User: The target is a GLPGLI family protein from Winogradskyella: MKSVITLFCITLFMSFGYAQDSSSKSPHYILPEFTEGIILMKDGSKLTEVLNYNALSENFAFKKDDEILAMTQTDIGRIDTVYVSNRKFIRKDGVFLELLMKSEVELYLEHKCNLESSTAASGGYGGTSQTTSGRTVSSIENRGNLYGLELPEMYKVKPIKEYWFYKDDVVTKFKSLSQLKKLYKDRKKDIKTYRKTHDVDTKEPLTIVQLIEHLESDQ

The starting design is a 69-residue minibinder: PSLIEFLERIVKKTGNPELISLIEELKKEVTEEVVDKMQQIAIRDRDRFTPEQYELFFLLSNVILKQSR

This is the structural model for those sequences.
């Protein structure tokens, strides 16, 4: 339990330590704690579970009787929608997407994580890593202590937000403002002006929604 | 060591011969079918895992599948 025990080291509110579970410290869990949510199945049935989304495994995790449980690939395939913390996640094209905006355009957020080495992140340079580069890494691998296993060396969990933008029956993905600007090439000046008085940060999805609403309402 | 080798270490500690056999299939080719079958077996036999091994098993198997696509 290297990463899980690391997740249990919550320092934010010590009086709530037992109310804080392992997910609150982990960059790969998107909610600060496991929270009651509703799972709508494709067959129309509904389940109520205490859950969180694991962006590293790209799967929901469930908490029952102090155990964290997961679903098989088959079980994931039966899910239509998950509602949790006033957020909505749908299963689309084999991945979970959070619905951010649905109007003349649609915007979804894919919560992802990369595993990066402590010196270089890439499967392409896996052979260039030094012998020490797997020692400190993600919250799941505070090495060698809880699971009785040393986790893969040299890995650091880096959260990534990838947006799926649907307009005119075309989907385009972006992870940066530079890529978003390519979707609105004829609005470059408007975006520059907007940013003088509004923060725009791909790490903050609400700011992205507000920008797109601005651009789409002014057409 | 590869992520599959770490998953193998967990599986071997469970002593589950069916999971050990499936690891050998996974080493040959990572497929959703093999991962799903391993996950179904882990749910069925979860008392063979510590809670920590169980969570790590699902994390590793899902990451391995993600990296294969």
């Amino acid at each position: 339990m290297k990463s899980v025990i690391t997740l249990f080291c919550i320092t934010l509110f010590m009086s709530f330590g037992y109310a804080q579970d392992s997910s609150s410290k982990s960059p790969h869990y998107i909610l600060p704690e496991f929270t009651e949510g509703i799972i709508l199945m494709k067959d129309g049935s509904k389940l109520t579970e205490v859950l969180n989304y694991n962006a590293l495994s790209e799967n929901f995790a469930f908490k029952k009787d102090d155990e964290i449980l997961a679903m098989t690939q088959t079980d994931i395939g039966r899910i239509d929608t998950v509602y949790v913390s006033n957020r909505k996640f749908i299963r689309k094209d084999g991945v979970f997407l959070e619905l951010l905006m649905k109007s003349e355009v649609e915007l979804y957020l894919e919560h992802k994580c990369n595993l990066e080495s402590s010196t270089a992140a890439s499967g392409g340079y896996g052979g260039t890593s030094q012998t020490t580069s797997g020692r400190t890494v993600s919250s799941i691998e505070n090495r060698g202590n809880l699971y009785g296993l040393e986790l893969p060396e040299m890995y650091k969990v880096k959260p990534i937000k990838e947006y799926w933008f649907y307009k005119d029956d075309v989907v385009t993905k972006f992870k940066s403002l530079s890529q978003l600007k390519k979707l609105y090439k004829d609005r470059k000046k408007d975006i520059k002006t907007y940013r003088k008085t509004h923060d725009v940060d791909t790490k903050e999805p609400l700011t992205i929604v507000q920008l797109i609403e601005h651009l789409e309402s002014d057409q | 060591p590869s992520l599959i080798e770490f998953l193998e270490r967990i599986v071997k500690k469970t002593g589950n011969p069916e999971l050990i056999s499936l690891i050998e299939e996974l080493k040959k080719e990572v497929t959703e079918e093999v991962v799903d079958k391993m996950q179904q077996i882990a749910i069925r036999d979860r008392d063979r895992f510590t809670p920590e091994q169980y969570e790590l098993f699902f994390l590793l198997s899902n990451v391995i599948l993600k990296q294969s696509r």

Where do they meet?

Model: Binder helices 3 and 4 lie against target strands and loops around L56–E58 and I68–T72, and against the helical Q73 and T74. Helix 1 starts out near target L149–Y155. All structures and outcomes here are computed, not measured, with each effect judged by comparing predicted interfaces.

User: What do F6→Q, L65→I and Q67→E do to the binder?

Model: The variant is predicted to bind worse than the start. Binder F6 originally rests on target L151 and P152, L65 on target Q73, and Q67 grazes target L115. The variant has no reliable placement, so its new contacts are unknown and no single edit can be blamed.

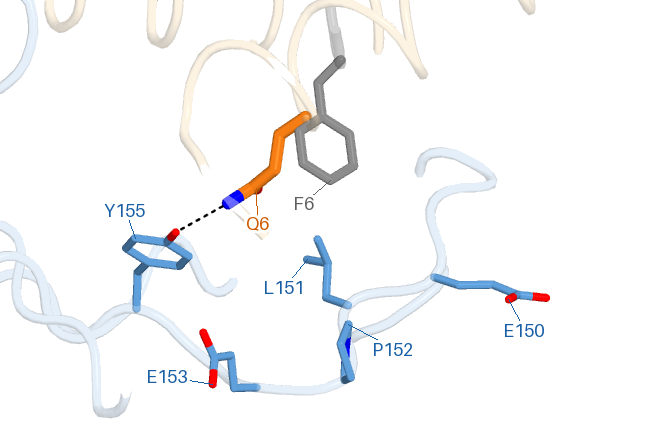
F6→Q near target L151 and P152, with the old side chain gray, the new one orange and target residues blue. Dashes in these pictures mark polar contacts in a single prediction; the description keeps to bonds found in a majority of the models.

User: What about Q40→Y?

Model: Computed binding goes down sharply. Binder Q40, on helix 3, sits against target T72, and with tyrosine the binder's position becomes uncertain. The ring may be too bulky for this polar spot.

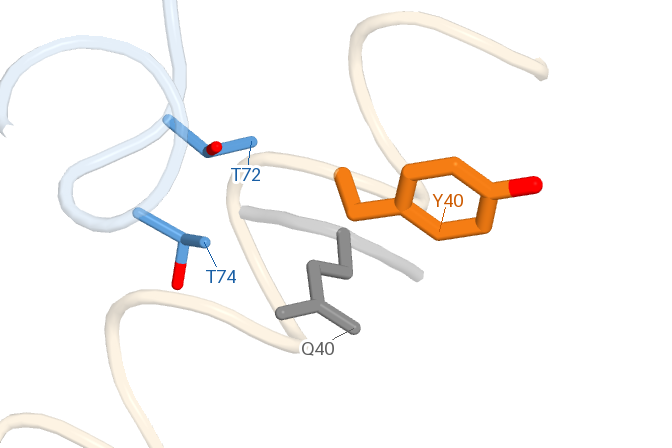
Q40→Y beside target T72 and T74.

User: And D36→H?

Model: It is predicted to bind far worse. Binder D36, on helix 3, hydrogen-bonds to target T72 and T74 and to the backbone of Q73 and T74. Histidine yields no dependable pose, probably because it cannot reproduce the way a small carboxylate accepts hydrogen bonds at the start of a target helix.

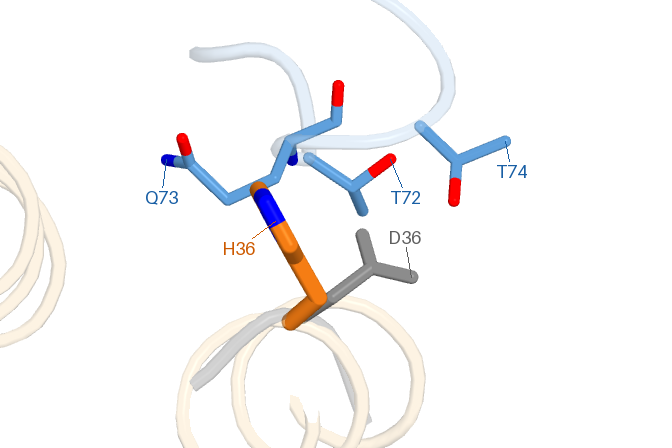
D36→H laid onto the earlier pose, with target T72, Q73 and T74.

User: How do I10→L, R46→H and L56→D fare?

Model: Computed binding falls a long way. In the start, binder I10 meets target L149, R46 brushes target E67, and binder L56 lies on target Y147. No new contacts can be trusted. Putting a charge on a hydrophobic contact could be costly, but the edits are not separated.

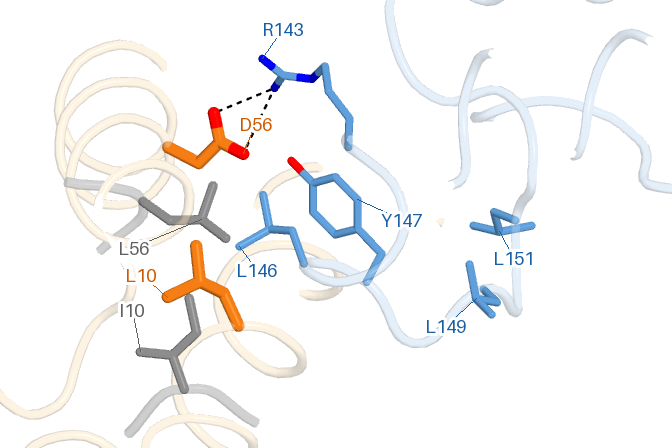
L56→D and I10→L near target Y147, L149 and L151.

User: What happens with L3→V?

Model: Predicted binding is essentially unchanged, so the start remains the best design so far. Binder L3, on helix 1, touches target L115 and Y155, whereas valine makes no lasting contact and the pose shifts. Those contacts seem dispensable.

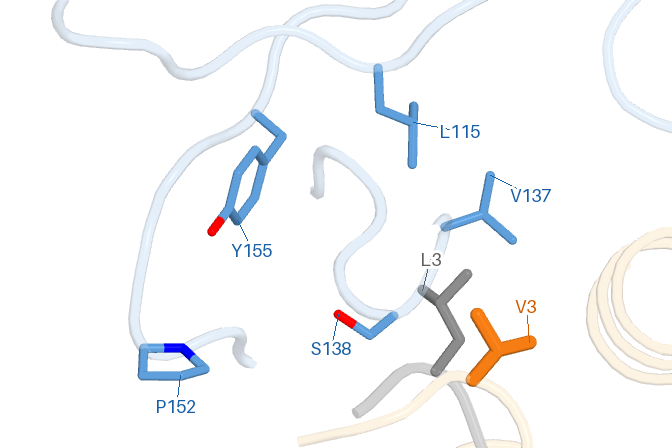
L3→V with target L115, P152 and Y155.

User: And I10→Q, F58→I and L65→F?

Model: This variant is predicted to bind worse. Binder I10, F58 and L65 lean on target L149, A70 and Q73, respectively. With the replacements the docking is unclear, and either added polarity or altered shape could be responsible.

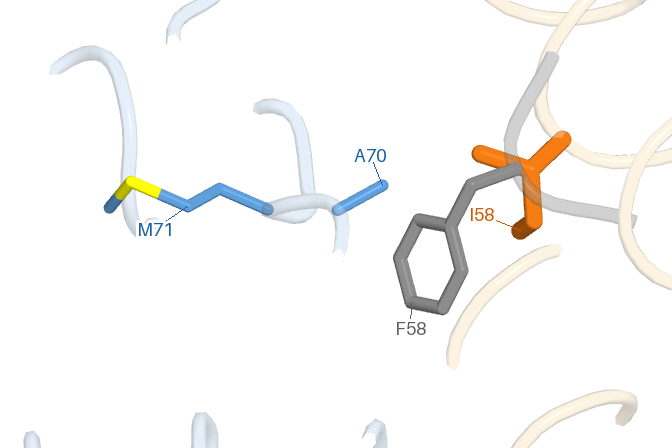
F58→I beside target A70 and M71.

User: What comes of E5→D, F6→M and I43→V?

Model: Computed binding goes up by a large margin, and all three edits carry forward in the best design so far. On helix 1, neither E5 nor D5 holds a target contact, and M6 only skims target L151, where F6 pressed on L151 and P152. On helix 3, I43 lightly touches target A70 and T72, and V43 just T72. Elsewhere, binder P51 gains contact with target E67. The edits may let the binder settle differently, but the contacts do not show which one matters.

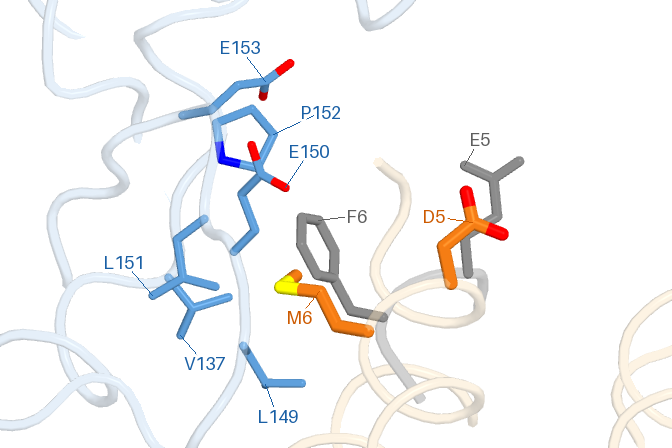
F6→M and E5→D near target L149, L151 and P152.

User: From there, what do E32→Q, Q40→S and N62→H do?

Model: The result is predicted to bind much worse. Binder E32 lies against target Q73. Binder Q40 touches target T72 and now hydrogen-bonds to T74, while binder N62 touches target S57 and hydrogen-bonds to Q73. The variant cannot be placed with confidence, plausibly because this polar network is disturbed.

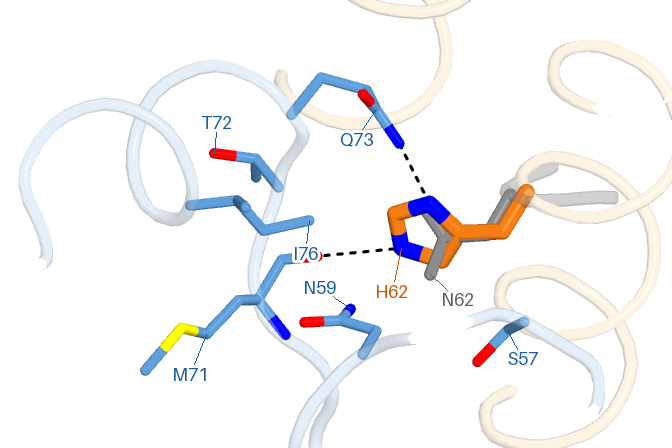
N62→H among target S57, N59 and Q73.

User: What about R9→N, E32→Q and R46→N?

Model: Computed binding drops steeply. Before these edits, binder R9 has no stable partner, E32 meets target Q73, and R46 forms a salt bridge with target E67 while resting on L69. The new pose is unresolved. Neutral asparagine cannot keep that salt bridge, though E32→Q could also account for the drop.

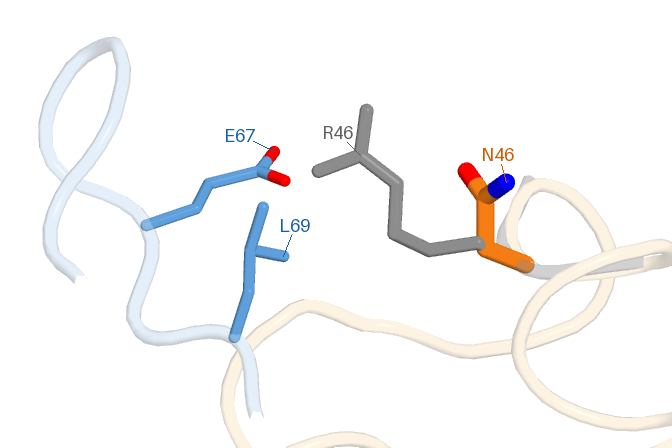
R46→N overlaid on the earlier pose, with target E67 and L69.

User: And F58→W?

Model: It is predicted to bind far worse. Binder F58, on helix 4, sits on target A70 and M71. Tryptophan keeps both and reaches target T72, but binder P51 loses target E67. The larger ring may nudge the helix out of place, so touching more residues need not mean fitting better.

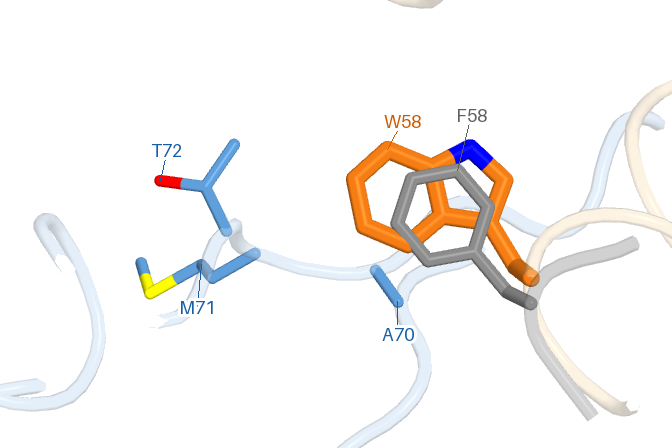
F58→W against target A70, M71 and T72.

User: How does E52→K fare?

Model: Computed binding goes up, and K52 joins the best design so far. Binder E52, on helix 4, has no persistent contact at this stage, while lysine just reaches target Y147 and G148. So light a touch explains little, and the reversed charge may contribute.

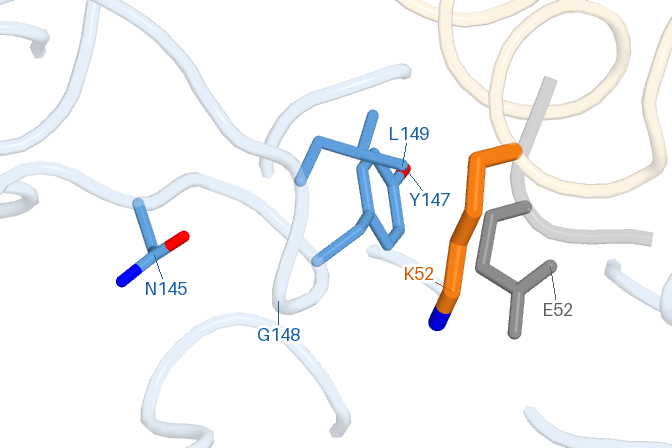
E52→K near target Y147 and G148.

User: What do E32→Q, R46→Y and K52→V do?

Model: They send computed binding down heavily. The replaced binder residues supply E32's contact with target Q73, R46's with target E67 and L69, and K52's faint one with target Y147 and G148. No trustworthy pose emerges. Tyrosine cannot form the salt bridge, but its share of the loss is unknown.

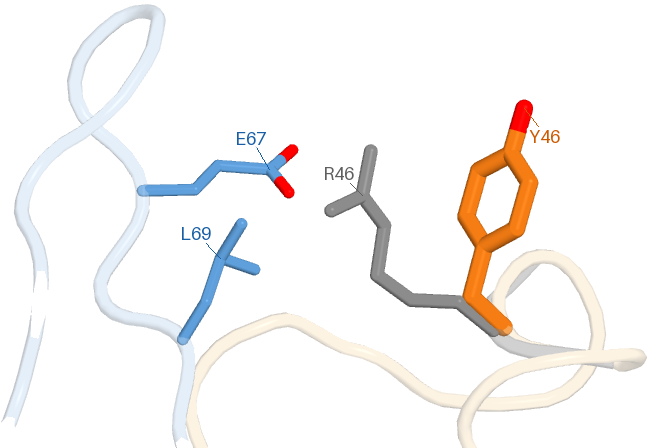
R46→Y laid onto the earlier pose, beside target E67 and L69.

User: And F58→R?

Model: This variant is predicted to bind much worse. Binder F58 covers target A70, and arginine leaves the complex ill-defined. A long, charged side chain probably suits that small nonpolar surface poorly. Taken with tryptophan, this suggests that both size and chemistry matter.

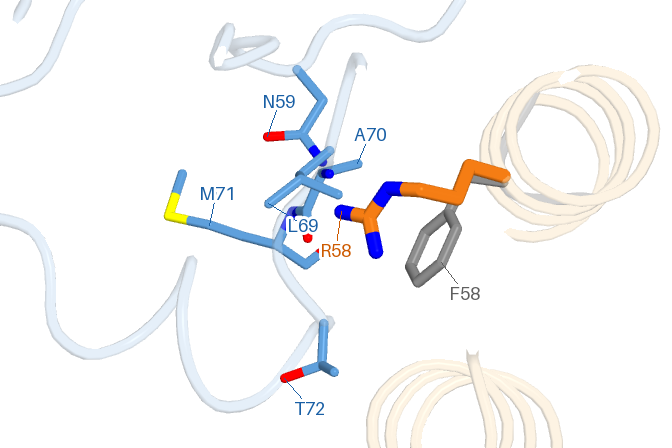
F58→R superimposed on the earlier pose, near target L69, A70 and M71.

User: What about E32→Q alone?

Model: Computed binding falls sharply. Binder E32, on helix 3, rests against target Q73, and glutamine gives no reliable arrangement. The two are similar in size, which points to the negative charge, although the contact itself does not explain why. This edit could suffice to explain the losses in the earlier variants containing it.

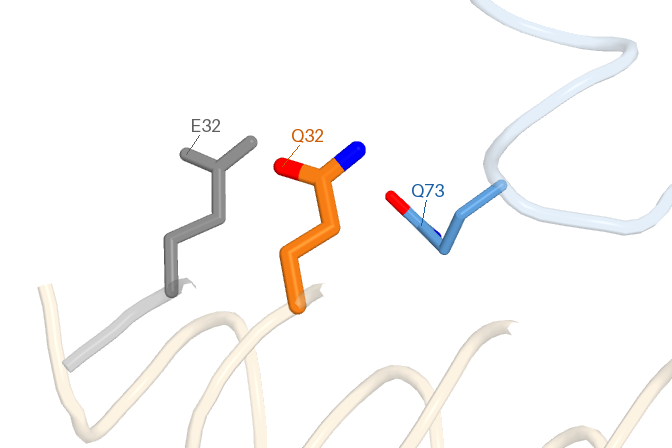
E32→Q beside target Q73.

User: What happens with L3→A, E32→P and L56→D?

Model: The variant is predicted to bind far worse. Neither binder L3 nor A3 engages the target steadily, and P32 only grazes target Q73, where E32 sat firmly. Binder D56 lies against target L149, which leucine hardly reached, and binder F58 gains target M71. Proline removes the charge and may distort helix 3, but aspartate against a leucine could also cost something.

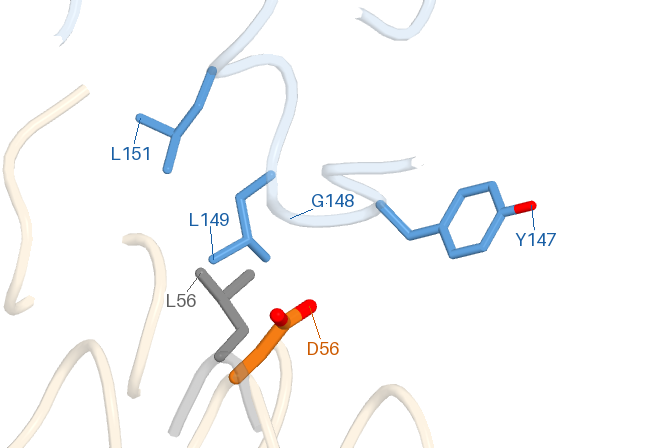
L56→D near target Y147, G148 and L149.

User: And P51→N?

Model: Computed binding goes down. Binder P51, on helix 4, only brushes target E67, while asparagine hydrogen-bonds to the backbone of target D66 and I68 and touches E67 and I68. Binder R46 adds packing with target E67 and a hydrogen bond to the I68 backbone, and binder Y54 reaches target I68. However, binder Q40 loses its hydrogen bond to target T74. Gains at this edge may pull the binder from its fit around T74.

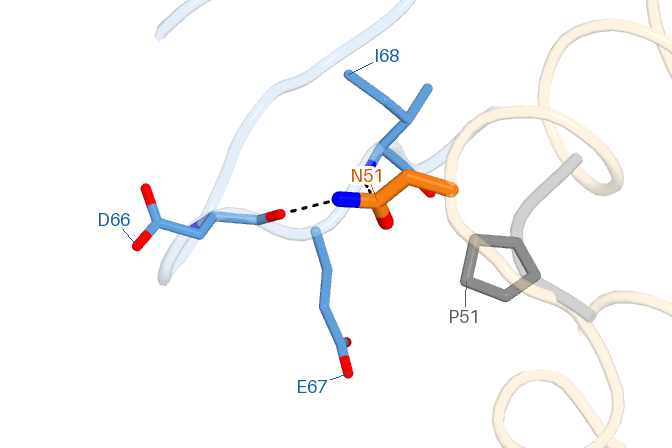
P51→N with target D66, E67 and I68.

User: Which design is best overall?

Model: The one carrying E5→D, F6→M, I43→V and E52→K. It is predicted to bind far better than the start, with a confidently modelled interface.

Its sequence is: PSLIDMLERIVKKTGNPELISLIEELKKEVTEEVVDKMQQIAVRDRDRFTPKQYELFFLLSNVILKQSR

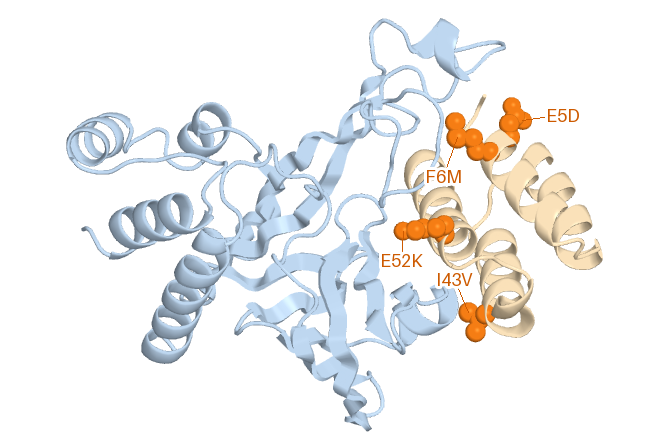
The final complex, with the target pale blue, the binder pale orange and side chains that differ from the start as orange spheres.

User: What does this target want from a binder?

Model: The predictions favor a polar helix 3 facing target T72–T74, with acidic side chains at binder 32 and 36, hydrogen-bonding glutamines at 39 and 40, and arginine at 46 to pair with target E67. On helix 4 they favor phenylalanine at 58 over target A70. Nearby, binder Y54 covers target L69, nonpolar L59 and V63 cover target L56, N62 hydrogen-bonds to target Q73, and K66 pairs with target E58. Single edits support the choices at binder 32, 36, 40 and 58, while the rest lean mainly on modelled contacts.

At the binder's edges, the predictions favor proline over asparagine at 51 and lysine over glutamate at 52, and helix 1 contacts appear less important. They argue against neutralizing E32, putting histidine at 36 or tyrosine at 40, and giving position 58 a larger ring or a positive charge.